Scientist: The target is a nuclear transport factor 2 family protein from Allomuricauda, possibly one domain of it: MGKIRISKQIILFIGVIAITSCASSTDQKQLDKEMVLQTLKKFDDAVIERDEATLNALTATNLSYGHSSGKIQEKAEFVDDVVNGSFQFVSITNDNQSVNISENVAIVRHILSADATNAGQPAKVHIGIIMVFQLDENDKMVLLARQAYRLPS

The starting binder is a nanobody, numbered sequentially along its chain: QVQLQESGGGLVQPGGSLRLSCAASGRTLSDPYDSWFRQAPGKEREFVAVAQWNVGITFYADSVQGRFTVSRDDAKNTVYLQMNSLKPEDTAVYYCAIDEDLDSIGGYDYWGQGTQVTVSS

This is the structural model for those sequences.
């Protein structure tokens, strides 16, 4: 019977990675909460005003815009529905809002309440929202994804 | 796919009543918008009533306010339009429509084939 000898050599190699701190990182645009909230307000205002040019400027080419029904729109369909559709927002309030930033991406959650019209008739919106904003290749913040979901009664 | 079928139309005297039904198949969720529209010959389709079930609100066209009532039976997946005190001007084909989204999609996604209501002495 050979005895098993366990050598407890805990070799702690703390690799000192020489992090070349780029002092010019201050030249790179950085995402912050104020920028996200200003972009969100411009987006909501463009939705209310049916402003096609602003909607196109504030949305990613590969936008994924999901509705509470499970329908998902690409950018062109989304913009067309806002500008030309029969549903029109009149006012928007975003409650219980949170913003979490990770690198060049921001995740916004809130409860959207709105007054609207649908085919010319009064309507109200009360729904949960997640939005994903990112800086694009030109350091412009755009909406990459949005999903609406039904709230419990 | 959601499919809608209206029924309950017919010929009725002025002052009479009808109840229209809109039977839905292929939906498993309460839709937020159930609406009724009508179209008289030679006229554009016009709004009659809408219910937003998720917020407990109903709206009616001025011409039908106080005479028409929208309701639903979730177990039967059916929406109703109770039409009382009917007038000749209520003569039209009546359509039900559903908008499944809560949040900025233009238009109603599904429409029925229509049911004729004729109010005549």
């Amino acid at each position: 019977m050979g005895k098993i000898r366990i050598s407890k050599q805990i070799i702690l190699f703390i690799g000192v990675i020489a992090i070349t701190s780029c002092a010019s990182s201050t030249d790179q645009k950085q995402l912050d909460k104020e920028m996200v909230l200003q972009t969100l307000k411009k987006f909501d205002d463009a939705v209310i005003e049916r402003d096609e040019a602003t909607l196109n400027a504030l949305t990613a080419t590969n936008l994924s815009y999901g509705h509470s029904s499970g329908k998902i729109q690409e950018k062109a369909e989304f913009v067309d529905d806002v500008v030309n559709g029969s549903f029109q927002f009149v006012s928007i309030t975003n409650d219980n809002q949170s913003v979490n930033i990770s690198e060049n991406v921001a995740i916004v959650r809130h409860i959207l309440s709105a007054d609207a019209t649908n085919a010319g008739q009064p309507a109200k919106v009360h729904i949960g929202i997640i939005m994903v904003f990112q800086l694009d290749e030109n350091d412009k913040m755009v909406l990459l994804a949005r999903q609406a979901y039904r709230l419990p009664s | 796919q959601v499919q809608l079928q209206e029924s309950g139309g017919g010929l009725v005297q002025p002052g009479g009543s009808l109840r229209l039904s809109c039977a839905a198949s292929g939906r498993t969720l309460s839709d937020p918008y159930d609406s009724w529209f009508r179209q008289a010959p030679g006229k554009e389709r016009e709004f009659v009533a809408v219910a937003q079930w998720n917020v407990g609100i109903t709206f009616y066209a001025d011409s039908v306010q106080g005479r028409f009532t929208v309701s639903r039976d979730d177990a039967k997946n059916t929406v109703y339009l109770q039409m009382n005190s009917l007038k000749p001007e209520d003569t039209a084909v009546y359509y039900c429509a559903i908008d499944e989204d809560l949040d900025s999609i233009g238009g109603y996604d599904y429409w029925g084939q229509g049911t004729q209501v004729t109010v005549s002495s």

Where does it sit?

Colleague: Mainly on target strands, with CDR2 near P122 to K124 and CDR3 near H67, N118, I127 and R146. Every structure and binding effect here is a computational prediction, not a measurement.

Scientist: The first step pairs L29M in CDR1 with Y108D in CDR3. L29 grazes target R150, and Y108 rests against target N118.

Colleague: The pair is predicted to be tolerated, with no real gain, and is not kept. Its placement is too uncertain to read contacts from.

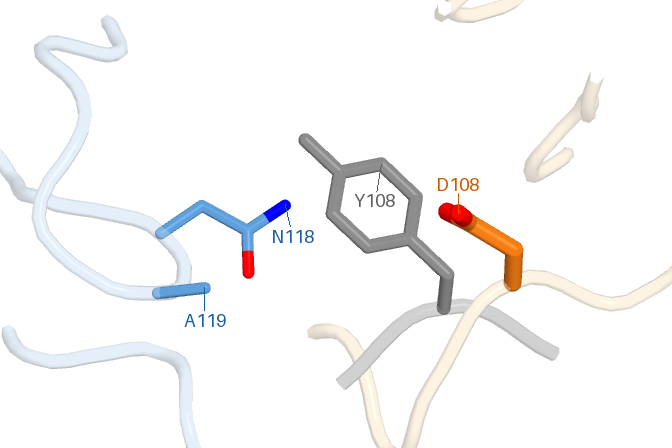
Y108D near target N118 and A119, with the old side chain gray, the new one orange and target residues blue. Here and below, any dashes link polar atoms that lie close in one sampled model; only those that persist from model to model count as bonds in the text.

Scientist: What about Q52W in CDR2 with S104T in CDR3? Q52 lies against target A123 and K124, hydrogen bonding to the latter's backbone; S104 brushes target F87.

Colleague: Predicted binding is reduced, and no reliable pose emerges. Tryptophan may be a poor substitute for glutamine's slim amide, but the edits can't be separated.

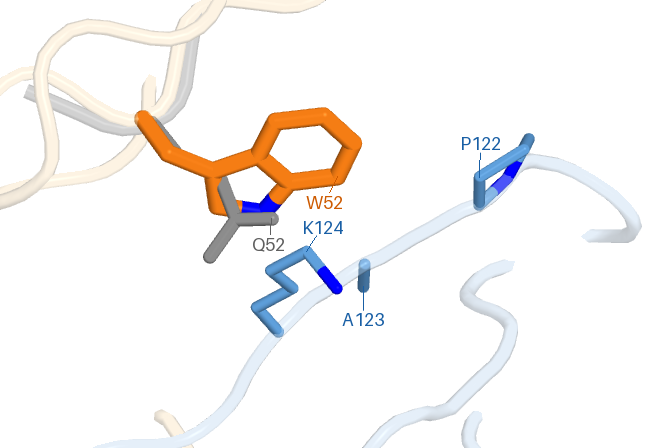
Q52W laid onto the earlier pose, near target P122, A123 and K124.

Scientist: Next come D31L in CDR1 and S104R. D31 has no steady partner, and S104 only skims target F87.

Colleague: This is computed to be favorable, and both edits carry forward. R104 lies against target H67 and F87 and forms a salt bridge with D81, while L31 grazes target R150. Binder I105 moves from H67 to F87. Arginine's reach and charge plausibly help, though this step doesn't isolate them.

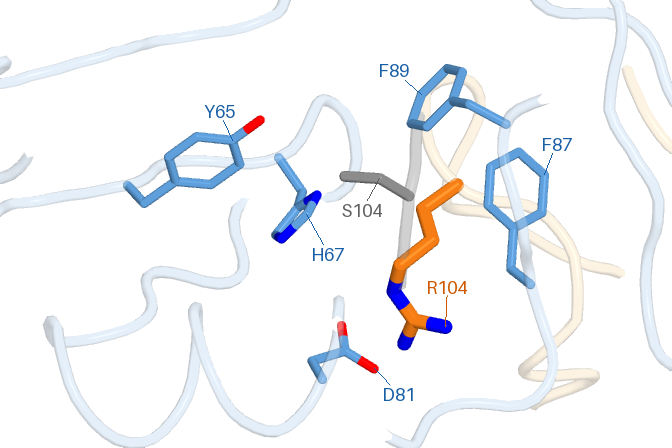
S104R among target H67, D81 and F87.

Scientist: And I57V alone? That CDR2 isoleucine leans on target K124.

Colleague: Predicted binding is improved, making this the best design so far. Valine, one carbon smaller, touches the same lysine, so the contacts don't explain the gain.

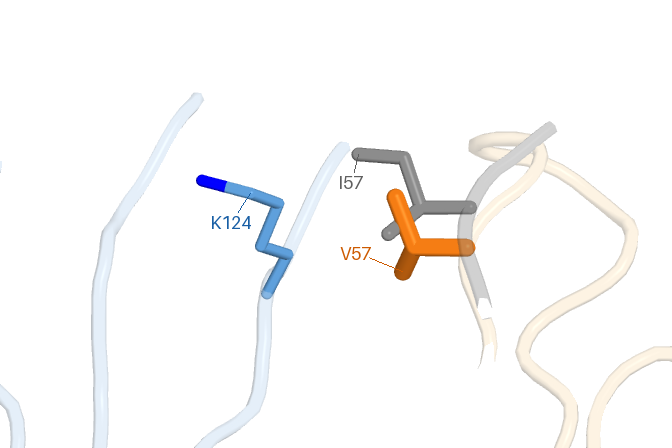
I57V beside target K124.

Scientist: Now D103F with R104W, both in CDR3. D103 hydrogen bonds to target H67 and the S68 backbone, pairs with R146, and touches I127 and A148. R104 bridges to target D81.

Colleague: That is predicted to be severely damaging. The pose shifts, with F103 against target N118 and W104 among H67, F87 and F89. Both salt bridges vanish, and aromatic contact apparently cannot replace them.

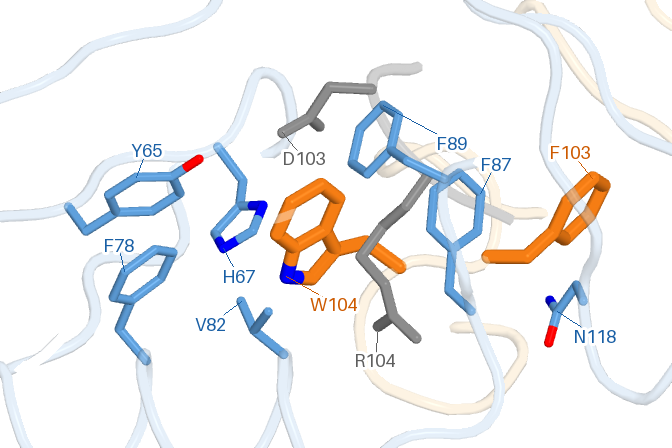
D103F and R104W near target H67, F87, F89 and N118, with the old binder laid onto the new pose.

Scientist: How does Q52L fare? The glutamine hydrogen bonds to the backbone of target K124.

Colleague: Predicted binding is sharply reduced, with no dependable placement. Leucine's side chain cannot hydrogen bond, which suggests the amide helps position CDR2 along that strand.

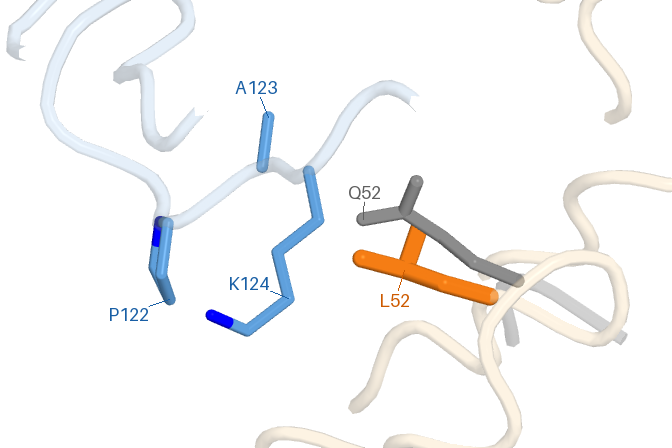
Q52L near target P122, A123 and K124.

Scientist: Then I105F, in CDR3, where isoleucine nestles against target F87, N118 and A123?

Colleague: It is computed to be unfavorable. Phenylalanine keeps the same neighbors, while binder Y33 loses its hydrogen bond to the target K124 backbone. The ring may be too bulky, but the contacts leave the cause unclear.

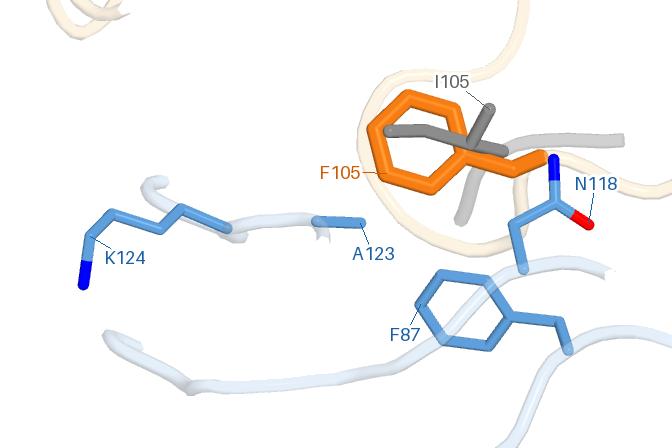
I105F among target F87, N118 and A123.

Scientist: Take D103P with G106Y. D103 holds target H67, S68 and R146, while G106, also in CDR3, just brushes target N118.

Colleague: The combination is predicted to be very damaging, and its pose is uncertain. Proline removes the charge and restricts the backbone, while tyrosine replaces a flexible glycine. Either could disrupt the loop.

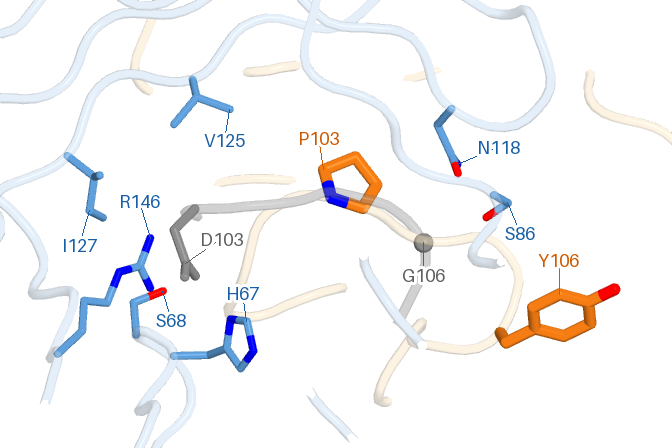
D103P and G106Y laid onto the earlier pose, near target H67, S68, N118 and R146.

Scientist: What of F59W in CDR2 with R104Q? F59 covers target P122 and A123; R104 contacts target H67, F87 and D81.

Colleague: Predicted binding is greatly reduced. W59 keeps its neighbors and adds target K124, but Q104 hardly reaches the arginine's partners. The lost salt bridge is the likelier cause, although tryptophan may contribute.

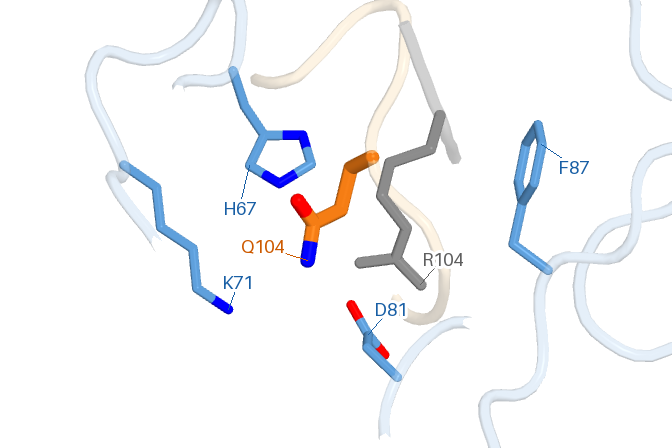
R104Q near target H67, D81 and F87.

Scientist: Next are Y33T in CDR1 and G107I in CDR3. Y33 hydrogen bonds to the target K124 backbone, and G107 has no stable contact.

Colleague: These are predicted to be strongly advantageous, giving a new best design so far. T33 has no steady partner, and I107 only grazes target K71. Elsewhere, binder R104 gains a hydrogen bond to target H67, and binder Y108 one to target N118. CDR3 may settle better, but neither edit can be credited alone. The tyrosine's bond appears dispensable here.

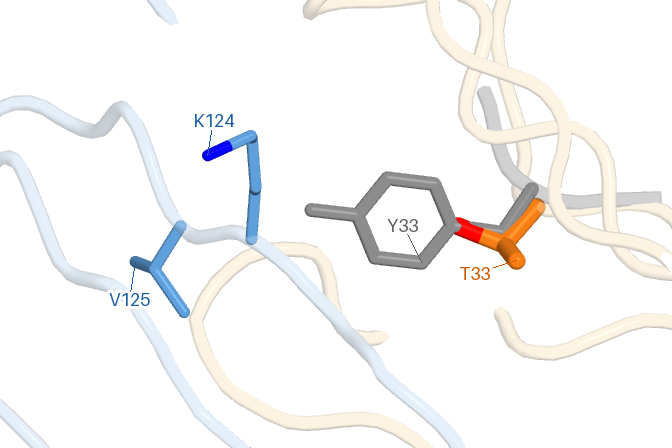
Y33T near target K124 and V125.

Scientist: Suppose we take L31E and D103E. L31 skims target S153, and D103 sits among target H67, S68, I127, R146 and A148.

Colleague: They are computed to be highly unfavorable. E31 grazes target R150. E103 keeps the R146 salt bridge but loses the hydrogen bonds to H67 and S68, and binder D101 loses its bonds to target S69. Glutamate may be too long despite its matching charge, though E31 could share the blame.

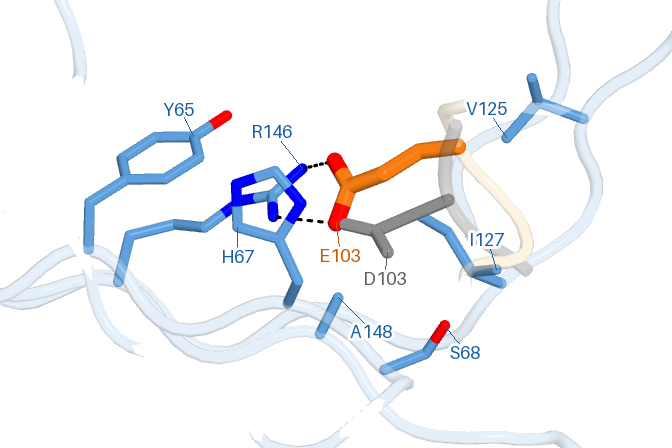
D103E among target H67, S68, I127, R146 and A148.

Scientist: How about L102D and I107D, both in CDR3? L102 rests on target R150 and bonds through its backbone to target S68. I107 lightly touches target K71.

Colleague: Predicted binding is reduced. Salt bridges do form, D102 with target R150 and D107 with target K71, but the R104 bond to target H67 and the Y108 bond to target N118 disappear. Perhaps the new pairs don't repay the cost of taking charges out of water in an already acidic loop.

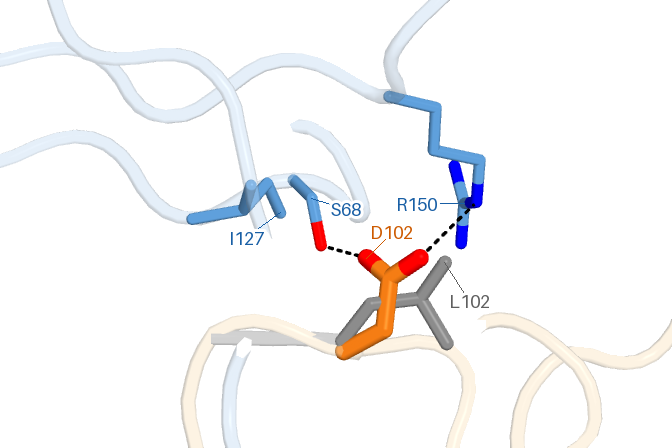
L102D near target S68, I127 and R150.

Scientist: And D103G by itself, removing the side chain that engages target H67 and R146?

Colleague: It is predicted to be severely damaging. The pose moves, G103 merely brushes target F87 and N118, and binder L102 loses target S68 and R150. As a lone edit, it suggests that the aspartate anchors the loop.

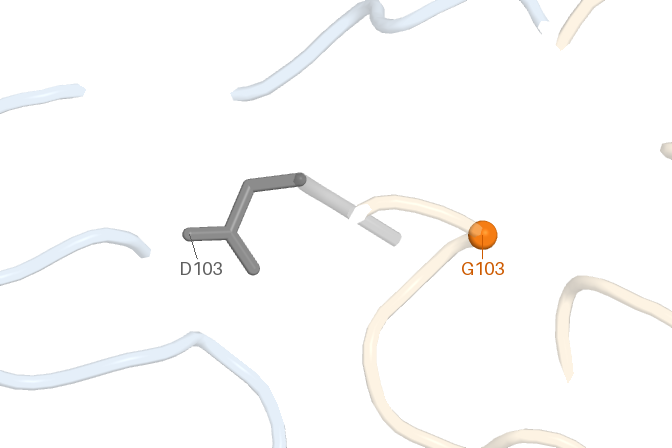
D103G with the old binder laid onto the new pose, with no target residue close enough to draw.

Scientist: What if R104S restores the starting serine? The arginine lies against target H67 and F87, hydrogen bonding to H67 and pairing with D81.

Colleague: Predicted binding is much reduced. Serine only skims H67 and F87 and has no bridge to D81, while binder D103 loses target S68 and A148. This isolates the arginine's contribution and suggests it also steadies its neighbors.

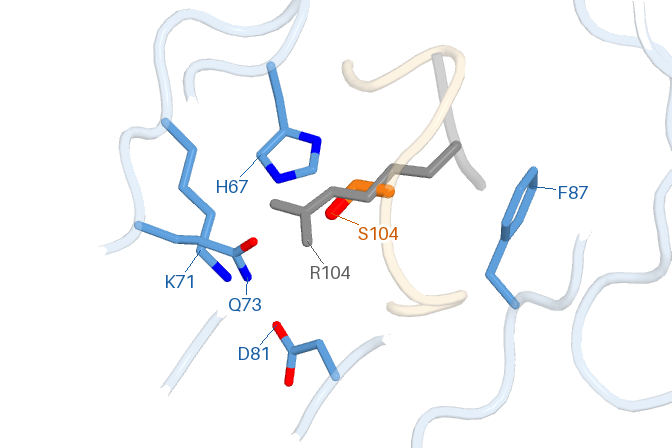
R104S near target H67, D81 and F87.

Scientist: Consider L29Y with R104M. L29 now rests against target R150, and R104 engages target H67, D81 and F87.

Colleague: The pair is computed to be strongly unfavorable. Y29 only grazes R150. M104 still lies against H67 and F87, but without the hydrogen bond or salt bridge. Length and nonpolar contact seem insufficient, though the tyrosine may also cost something.

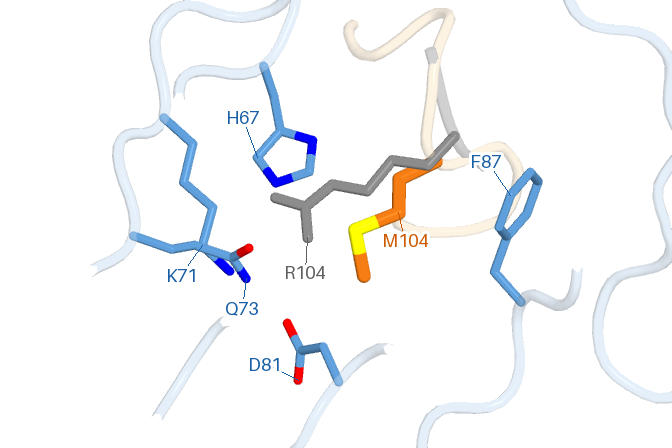
R104M near target H67, D81 and F87.

Scientist: And R104Y with G106E? R104 has those same partners, and G106 makes faint contact with target N118.

Colleague: Again, predicted binding is greatly reduced. Y104 retains only target F87. E106 forms a salt bridge with target K71, while binder Y108 loses its bond to target N118. The new charge pair apparently cannot offset what is lost.

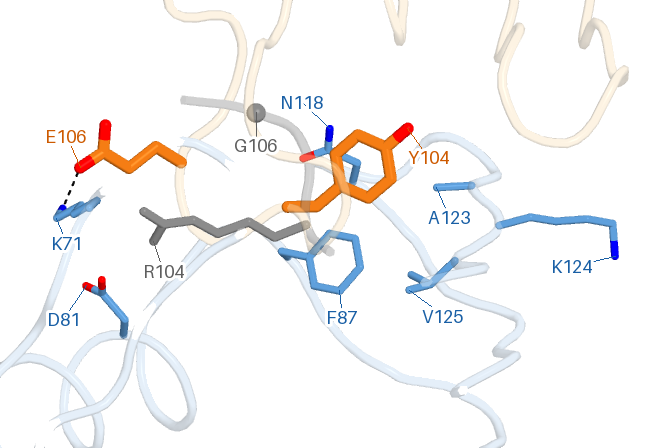
R104Y and G106E near target K71, D81, F87 and N118.

Scientist: That ends the steps. Which design comes out best?

Colleague: The one carrying D31L, Y33T, I57V, S104R and G107I. Its predicted binding is far better than the start's, and its modelled interface is confident.

Its sequence is: QVQLQESGGGLVQPGGSLRLSCAASGRTLSLPTDSWFRQAPGKEREFVAVAQWNVGVTFYADSVQGRFTVSRDDAKNTVYLQMNSLKPEDTAVYYCAIDEDLDRIGIYDYWGQGTQVTVSS

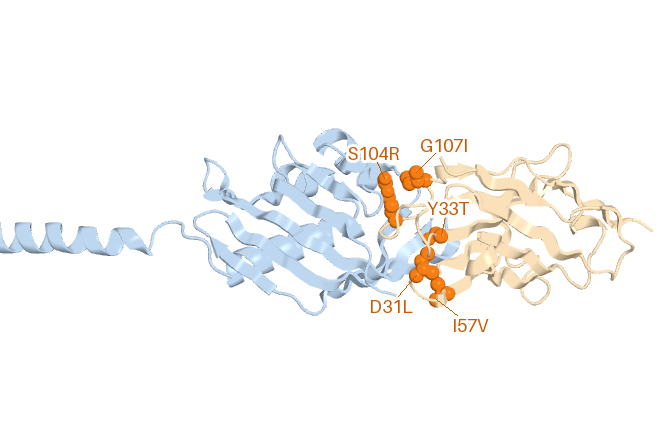
The whole final complex, target pale blue and binder pale orange, with side chains that differ from the start as orange spheres.

Scientist: So what does this target want from a binder?

Colleague: The predictions favor neighboring opposite charges in CDR3: a short aspartate at 103 for target H67, S68 and R146, and an arginine at 104 that lies against target H67 and F87 while reaching D81. Around them, binder D101 bonds to target S69, L102 meets target R150, and Y108 bonds to target N118. At 105, isoleucine is preferred to phenylalanine.

In CDR2, they favor glutamine at 52 for the target K124 backbone and valine over isoleucine at 57, with F59 covering target P122 to K124. Threonine at 33 and isoleucine at 107 are favored as a pair.

They argue against replacing D103 or R104, putting a hydrophobic side chain at 52, or adding acids to CDR3 simply because a target lysine or arginine is near. A new salt bridge can come with weaker predicted binding when existing hydrogen bonds are lost.